The surface covered by this nanobody is a largely helical face of a HEAT repeat domain-containing protein from Pseudomonas. It mixes aromatic and aliphatic side chains with amides and charged groups, and includes a short loop. All structures and binding effects described here are computed, and nothing has been measured.

Target sequence: MIISAEEFINLINSNIETDNRRAITEEADESVWESVIAKYPDYETFILQNETIPPNTINLLSKSKNWKTRHGIAKKRRSDTEILALLSNDEHPIVRQAIASNQKTPHAILKNLCSDTDDRVSRVANYNIRLRPQQ

Starting nanobody: QVQLVETGGGLVQAGGSLRLSCATSGFIFFILDMGWYRQAPGKERELVASIDTFDYAEYADSVKGRFTISRDNAKNTISLEMNSLKPDDTAVYYCNILNGPRRPPDNWGQGTQVTVSS

This is the structural model for those sequences.
């Protein structure tokens, strides 16, 4: 178990493969992830590499001021329907494009993205809606 | 220990294409941002393309639209597809971990020579 934000930072920065693997695979209390976000915002995207992050942490990261963090959340298949809906209306077109490509995006959300004002988002959405099973 | 092996360079005529590959080992590849750099004779090494852990790519203006970076997390490789090559693209090309809050690059591979003739 990762017990502090500083431990997480050290595991990510380590040149030892087993330390990096701990950063990816070990659990931490939600307060540890909150502390990383608050104290080490440049490490937000590395939180997304941890396989055990709880839903509340995913929700916090989906509202990050850093569009690259929101982009990473948009690509995660573990994001719930509410987060996918939120990010489908994100201000950044790269985030919306990631939602259009995400296999877990509900059909209704993908259909709305087919009319997106950004040509790349709408093109990706139109391509993917043809490839997906209904519902 | 970190290892970086660049391949795929060669001599090509202007307008031609090349595909560079970078084999990596000794680190957890998929959690790192990666980049392609180049160094022409008498010039400083410059970043030409980068790719983050979520496959978002950025390019130097001089190569935008002509070069495409990609990563293969299953093979621990990054690639650089270079199209519409110009004599000014002549350089030794290197891959490395992209400088960031984590691990600044402190070693380089041998690189791969790209020579574009007119």
């Amino acid at each position: 178990m990762i017990i502090s934000a500083e431990e997480f930072i050290n595991l990510i920065n380590s040149n030892i493969e087993t330390d990096n693997r701990r950063a990816i695979t070990e659990e931490a209390d939600e307060s540890v992830w909150e502390s990383v976000i608050a104290k080490y915002p440049d490490y937000e995207t590395f939180i997304l590499q941890n396989e055990t992050i709880p839903p509340n942490t995913i929700n916090l990261l989906s509202k990050s001021k850093n569009w690259k963090t929101r982009h990473g959340i948009a690509k995660k298949r573990r994001s719930d329907t509410e987060i996918l809906a939120l990010l489908s209306n994100d201000e950044h077109p790269i985030v919306r494009q990631a939602i259009a490509s995400n296999q877990k995006t509900p059909h209704a959300i993908l259909k709305n993205l087919c009319s997106d004002t950004d040509d790349r988002v709408s093109r990706v959405a139109n391509y993917n809606i043809r490839l997906r099973p209904q519902q | 220990q970190v290892q970086l092996v660049e391949t795929g360079g060669g001599l090509v005529q202007a307008g031609g294409s090349l595909r560079l590959s970078c084999a990596t080992s000794g680190f957890i590849f998929f959690i790192l941002d990666m980049g392609w750099y180049r160094q022409a004779p008498g010039k400083e090494r410059e970043l030409v393309a980068s790719i983050d852990t979520f496959d978002y790519a950025e390019y130097a203006d001089s190569v935008k639209g002509r070069f495409t970076i990609s990563r293969d997390n299953a093979k621990n490789t990054i690639s650089l597809e270079m199209n519409s090559l110009k004599p000014d693209d002549t350089a030794v090309y290197y891959c490395n971990i992209l400088n960031g809050p984590r691990r600044p690059p402190d070693n380089w591979g041998q690189g791969t020579q790209v020579t574009v003739s007119s």

Numbering runs sequentially along each chain, with no antibody scheme. At the start, the binder's CDR1 lies against target E17, N20, I24 and Q49. Its CDR2 also meets Q49 and extends across L48, W67, K68, G72, K75 and I94, while CDR3 reaches S14, N20, D42, Y43 and F46. Each trial mutates the best design so far, the incumbent, and is compared with it.

Trial 1 makes R102T in CDR3, and the predicted effect is neutral. The arginine rests against target Y43, whereas the shorter threonine only grazes Y43 and N13. Binder I28 picks up target R21, which may offset the loss. The starting design remains the incumbent.

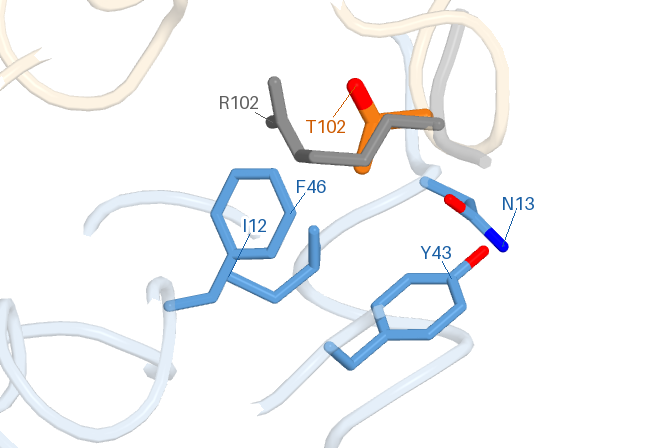
R102T near target N13, Y43 and F46, with the old side chain gray, the new one orange and target residues blue, as in all close-ups. The close-ups each come from a single predicted structure, whose polar contacts are dashed; some don't hold up in repeat predictions, and the text doesn't count them.

Trial 2 combines F54Y and Y56W in CDR2, giving a much poorer predicted binder. In the incumbent, F54 lies against target L48, G72 and K75, and Y56 against W67, K68 and I94. The variant cannot be placed reliably on the target. Both mutations add bulk, so crowding is plausible, but their effects cannot be separated. Neither is kept.

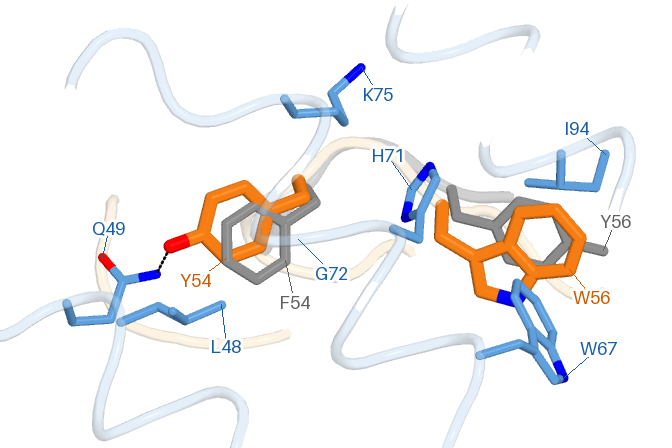
F54Y and Y56W with target L48, W67, G72, K75 and I94.

In trial 3, I28L in CDR1 comes with R103Y in CDR3, and the modelled interaction gets stronger. Leucine keeps target E17 and N20 and exchanges I24 for R21. Tyrosine gives up the arginine's hydrogen bonds to target N20 and the S14 backbone, and finds no lasting partner. Meanwhile binder I31 and L32 gain target F46, P101 moves from Y43 to N13, and R102 also leaves Y43. Better nonpolar packing may outweigh the lost bonds, though neither mutation can claim the credit alone. Both carry forward.

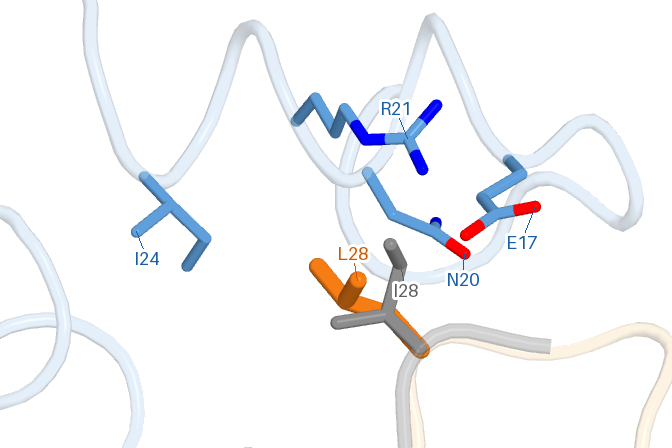
I28L with target E17, N20, R21 and I24.

Trial 4 introduces F30S, F54E and G100Q, one in each CDR, and underperforms heavily in silico. Glutamate 54 keeps a backbone hydrogen bond to target K75 and adds a salt bridge to it, but loses the ring's contacts with L48 and G72. Serine 30 gives up target I24, and glutamine 100 has no steady partner. One reading is that an exposed ion pair repays little of the lost hydrophobic packing, although the other mutations may contribute. The incumbent stays.

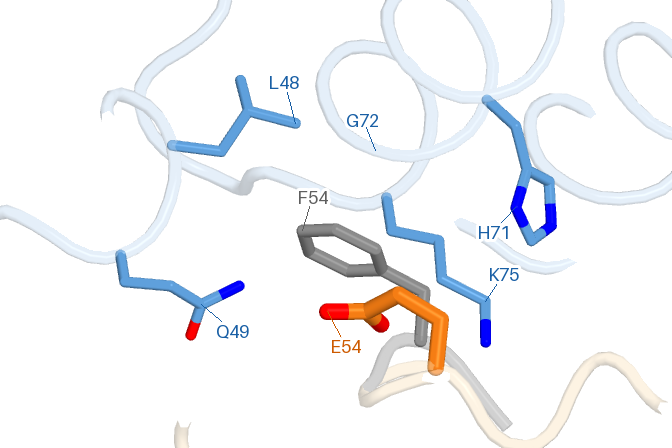
F54E with target L48, G72 and K75.

With F27Y, T53S and G100L, trial 5 scores above the incumbent. In CDR1, F27 has no lasting contact, but tyrosine, with its added hydroxyl, hydrogen bonds to the backbone of target I12 and lies against I12 and N20. Serine 53 preserves the threonine's bond to target Q49. Leucine 100 gives a nonpolar partner to target F46, which glycine only brushes. Binder N99 also gains F46 as L32 leaves it, P101 returns to Y43, and R102 trades a bond to N15 for contact with N13. Positions 27 and 100 are both plausible sources of the gain, and the whole set is adopted.

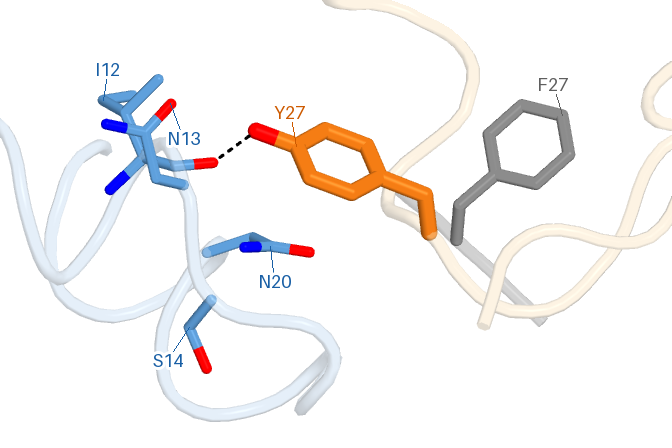
F27Y with target I12, N13, S14 and N20.

Trial 6 applies E58D, N99Y and P101K, and the predicted effect is strongly negative. The shorter acid at CDR2 position 58 still forms a salt bridge with target K68. In CDR3, tyrosine 99 leaves target F46 to hydrogen bond with N15 and the N13 backbone, while lysine 101 loses the proline's contact with Y43. The pose shifts, and binder Y27 comes away from I12 and N20. The new bonds seem to come at the expense of the existing fit, and the set is dropped.

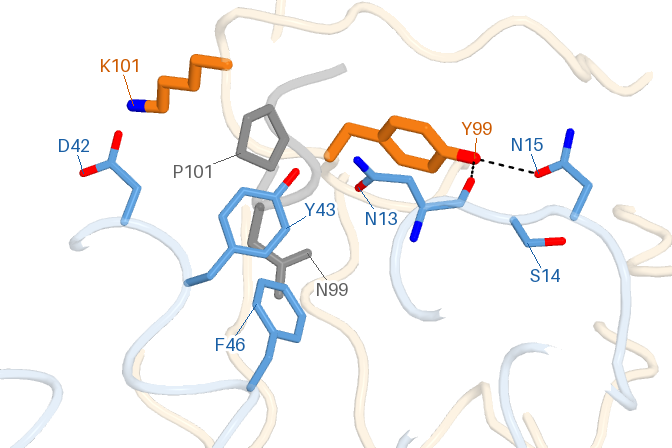
N99Y and P101K with target N13, N15, Y43 and F46.

Trial 7, F54Q with Y56F, scores far below the incumbent. Glutamine replaces the ring that meets target L48, G72 and K75, and phenylalanine removes the hydroxyl from the ring beside W67 and I94. No dependable pose emerges. Neither mutation adds bulk, so these sites may be sensitive to polarity as well as size. Both are discarded.

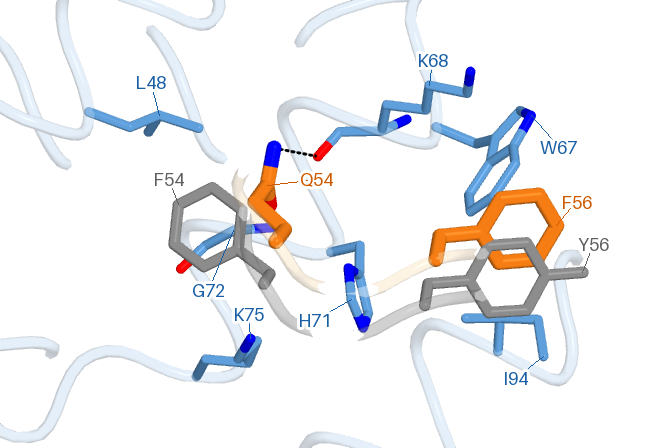
F54Q and Y56F with target L48, W67, G72, K75 and I94.

D52T, the CDR2 mutation of trial 8, leaves the modelled interaction essentially unchanged. Neither side chain holds a steady target contact. Binder Y27 moves from target I12 and N20 to S14 and N15, and R102 gains a hydrogen bond to N10. Y27 can therefore leave its usual site without an overall predicted penalty. D52 is retained.

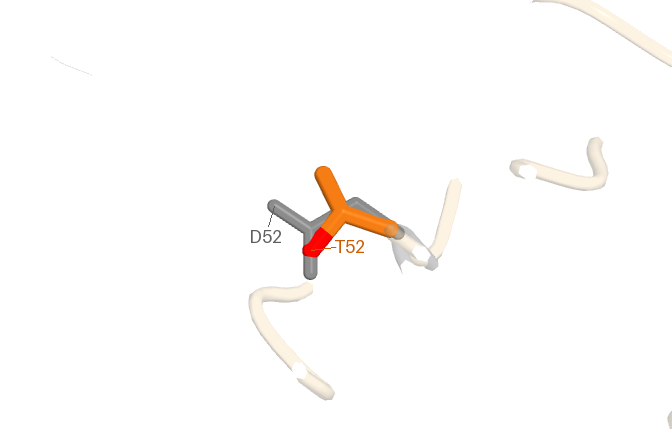
D52T, with no target residue close enough to be drawn.

Trial 9 makes Y56T, and the modelled interaction gets much weaker. Tyrosine spans target W67 and I94, whereas threonine hardly reaches I94 and misses W67. Farther off, binder Y27 loses target I12 and I31 loses I24. This single mutation suggests that the ring covers a hydrophobic patch and helps to seat the other loops. Y56 stays.

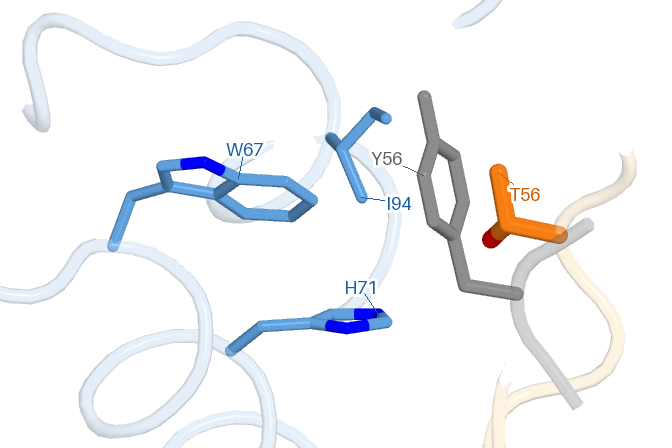
Y56T with target W67, H71 and I94.

Trial 10 tests S53D and yields a far poorer predicted binder. Serine, like the original threonine, hydrogen bonds to target Q49, but with aspartate there is no trustworthy pose. A carboxylate is costly to strip of water and cannot donate a hydrogen bond as a hydroxyl does, and either property could explain the result. Serine is kept.

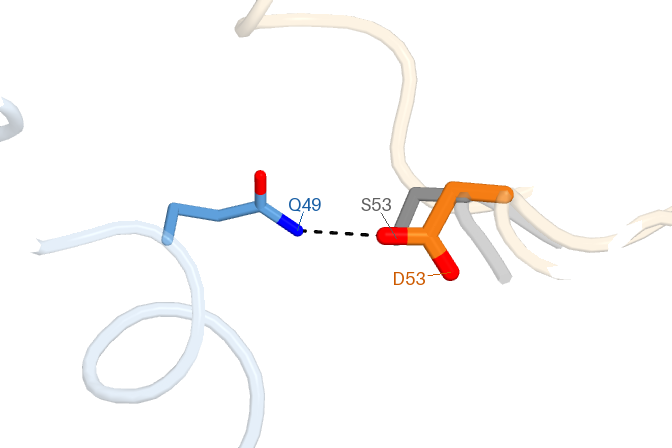
S53D with target Q49.

In trial 11, N99G underperforms in silico. The asparagine lies against target F46, and glycine has no side chain to do so. CDR1 also rearranges, with Y27 moving from target I12 to E17, R21 and I24, and L28 leaving R21. Lost packing and a more flexible CDR3 are both reasonable explanations. The incumbent holds.

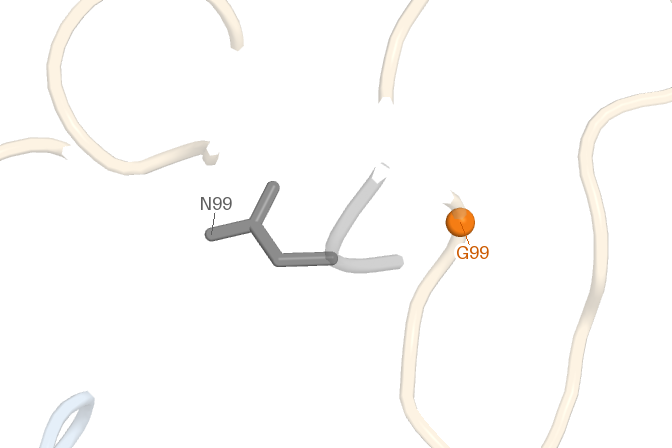
N99G, with the old binder laid onto the new pose and no target residue close enough to be drawn.

Trial 12 pairs F54Y with R102I, and the predicted effect is large and negative. The incumbent has F54 against target L48, G72 and K75 and R102 against N13, while the variant has no reliable placement. F54Y is shared with trial 2, which hints that the site accommodates an extra hydroxyl poorly, though it is never tested alone. Neither mutation is retained.

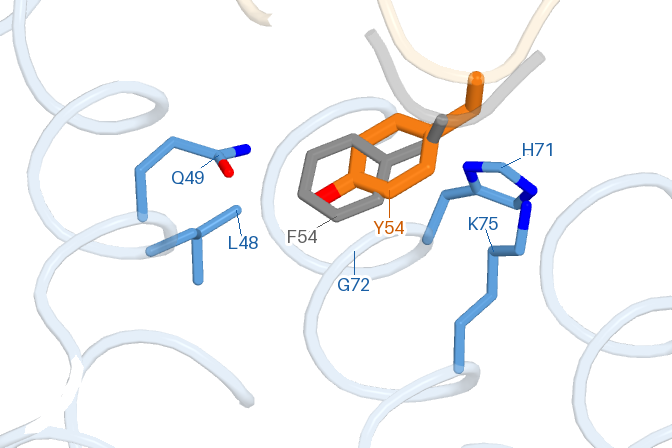
F54Y with target L48, Q49, G72 and K75.

Trial 13 makes F30S by itself and gives a better predicted binder. Phenylalanine 30 now only skims target I24 and Q49, and serine skims Q49 alone, so the contacts do not explain the gain. Removing a poorly buried hydrophobic ring may help. The result also points toward F54E or G100Q as the trouble in trial 4, although the background differs. This variant becomes the incumbent.

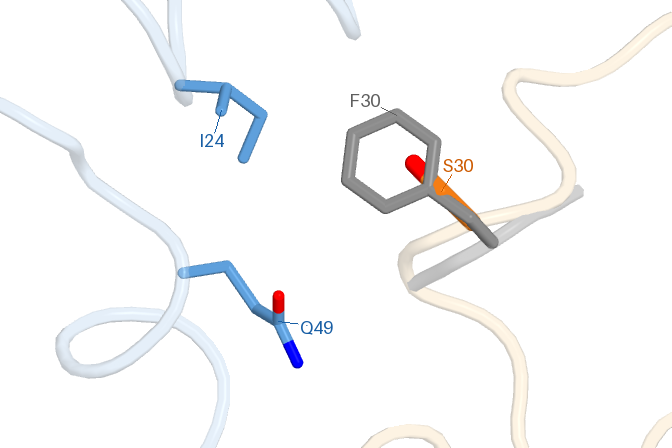
F30S with target I24 and Q49.

With P101H, trial 14 scores well below the incumbent, by a large margin. Histidine keeps the proline's contact with target Y43 and adds a hydrogen bond to it, but binder Y27 slips from I12 and N20 to N15. Proline restricts the backbone, so its value probably lies partly in shaping CDR3, which a new bond would not replace. P101 stays.

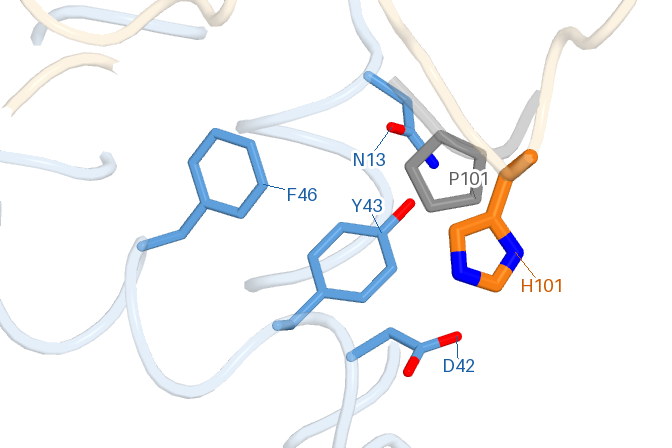
P101H with target N13, D42, Y43 and F46.

Trial 15 brings together Y27F and R102G, and the modelled interaction gets weaker. Without its hydroxyl, residue 27 loses the bond to the target I12 backbone and settles against N13, S14 and N15. Glycine 102 only grazes N13, where arginine packs, and Y43. Either the lost bond or a looser CDR3 could be responsible, and both mutations are dropped.

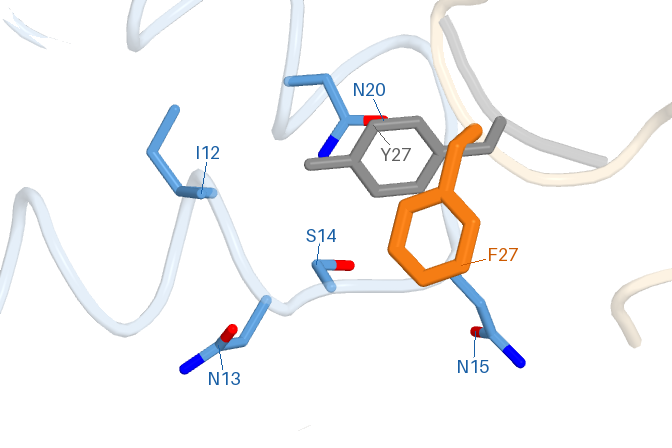
Y27F with target I12, N13, S14, N15 and N20.

Trial 16, L100T with P101Y, underperforms by a wide margin in silico. Threonine loses the leucine's contact with target F46, and tyrosine 101 takes up F46 in place of the proline's Y43. Binder Y27 again leaves I12 and N20. The outcome fits a role for proline in loop shape, but the lost leucine may matter too. Neither mutation carries forward.

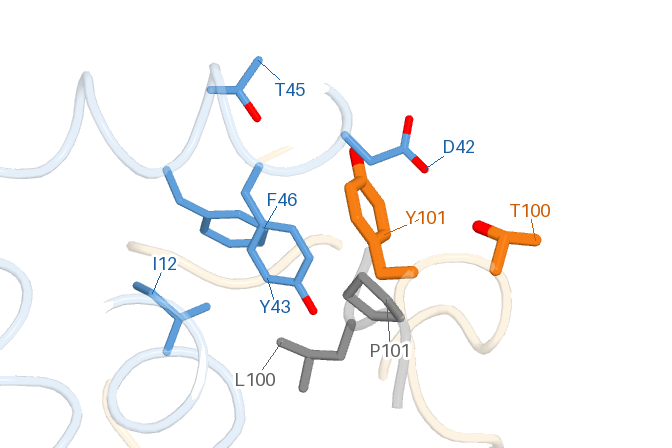
L100T and P101Y with target D42, Y43 and F46.

The best design overall comes from trial 13 and carries F27Y, I28L, F30S, T53S, G100L and R103Y. It is a far better predicted binder than the start, with a confidently modelled interface.

Final nanobody: QVQLVETGGGLVQAGGSLRLSCATSGYLFSILDMGWYRQAPGKERELVASIDSFDYAEYADSVKGRFTISRDNAKNTISLEMNSLKPDDTAVYYCNILNLPRYPPDNWGQGTQVTVSS

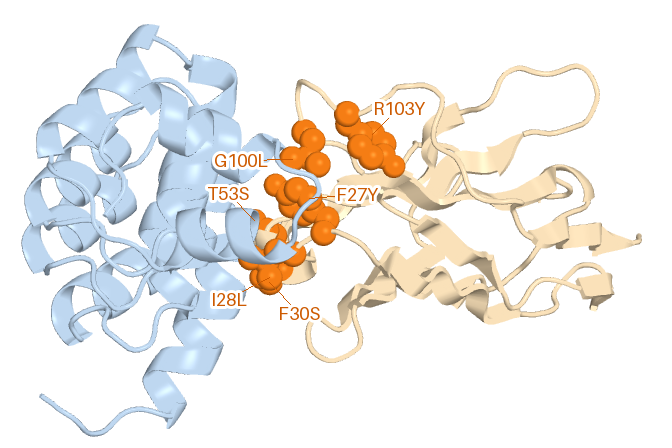
The whole final complex, with the target pale blue, the binder pale orange and side chains that differ from the start as orange spheres.

On this target, the predictions favor a CDR2 with a small hydroxyl side chain at 53 for target Q49, phenylalanine at 54 against L48, G72 and K75, and tyrosine at 56 over W67 and I94. An acid at 58 pairs with K68 in the models. In CDR3 they favor asparagine 99 and leucine 100 against target F46, with proline 101 beside Y43. In CDR1 they favor tyrosine 27 reaching the target I12 backbone, aliphatic residues at 28 and 31 over the surface around I24, and serine over phenylalanine at 30. Binder positions 52 and 102 each tolerate threonine.

The predictions argue against aspartate at 53, a small residue at 56, glycine at 99 and replacing proline 101. Every variant that alters F54 is also a much poorer predicted binder, though always with other mutations present. An extra hydrogen bond or salt bridge is not expected to help if it costs nonpolar packing or loop shape.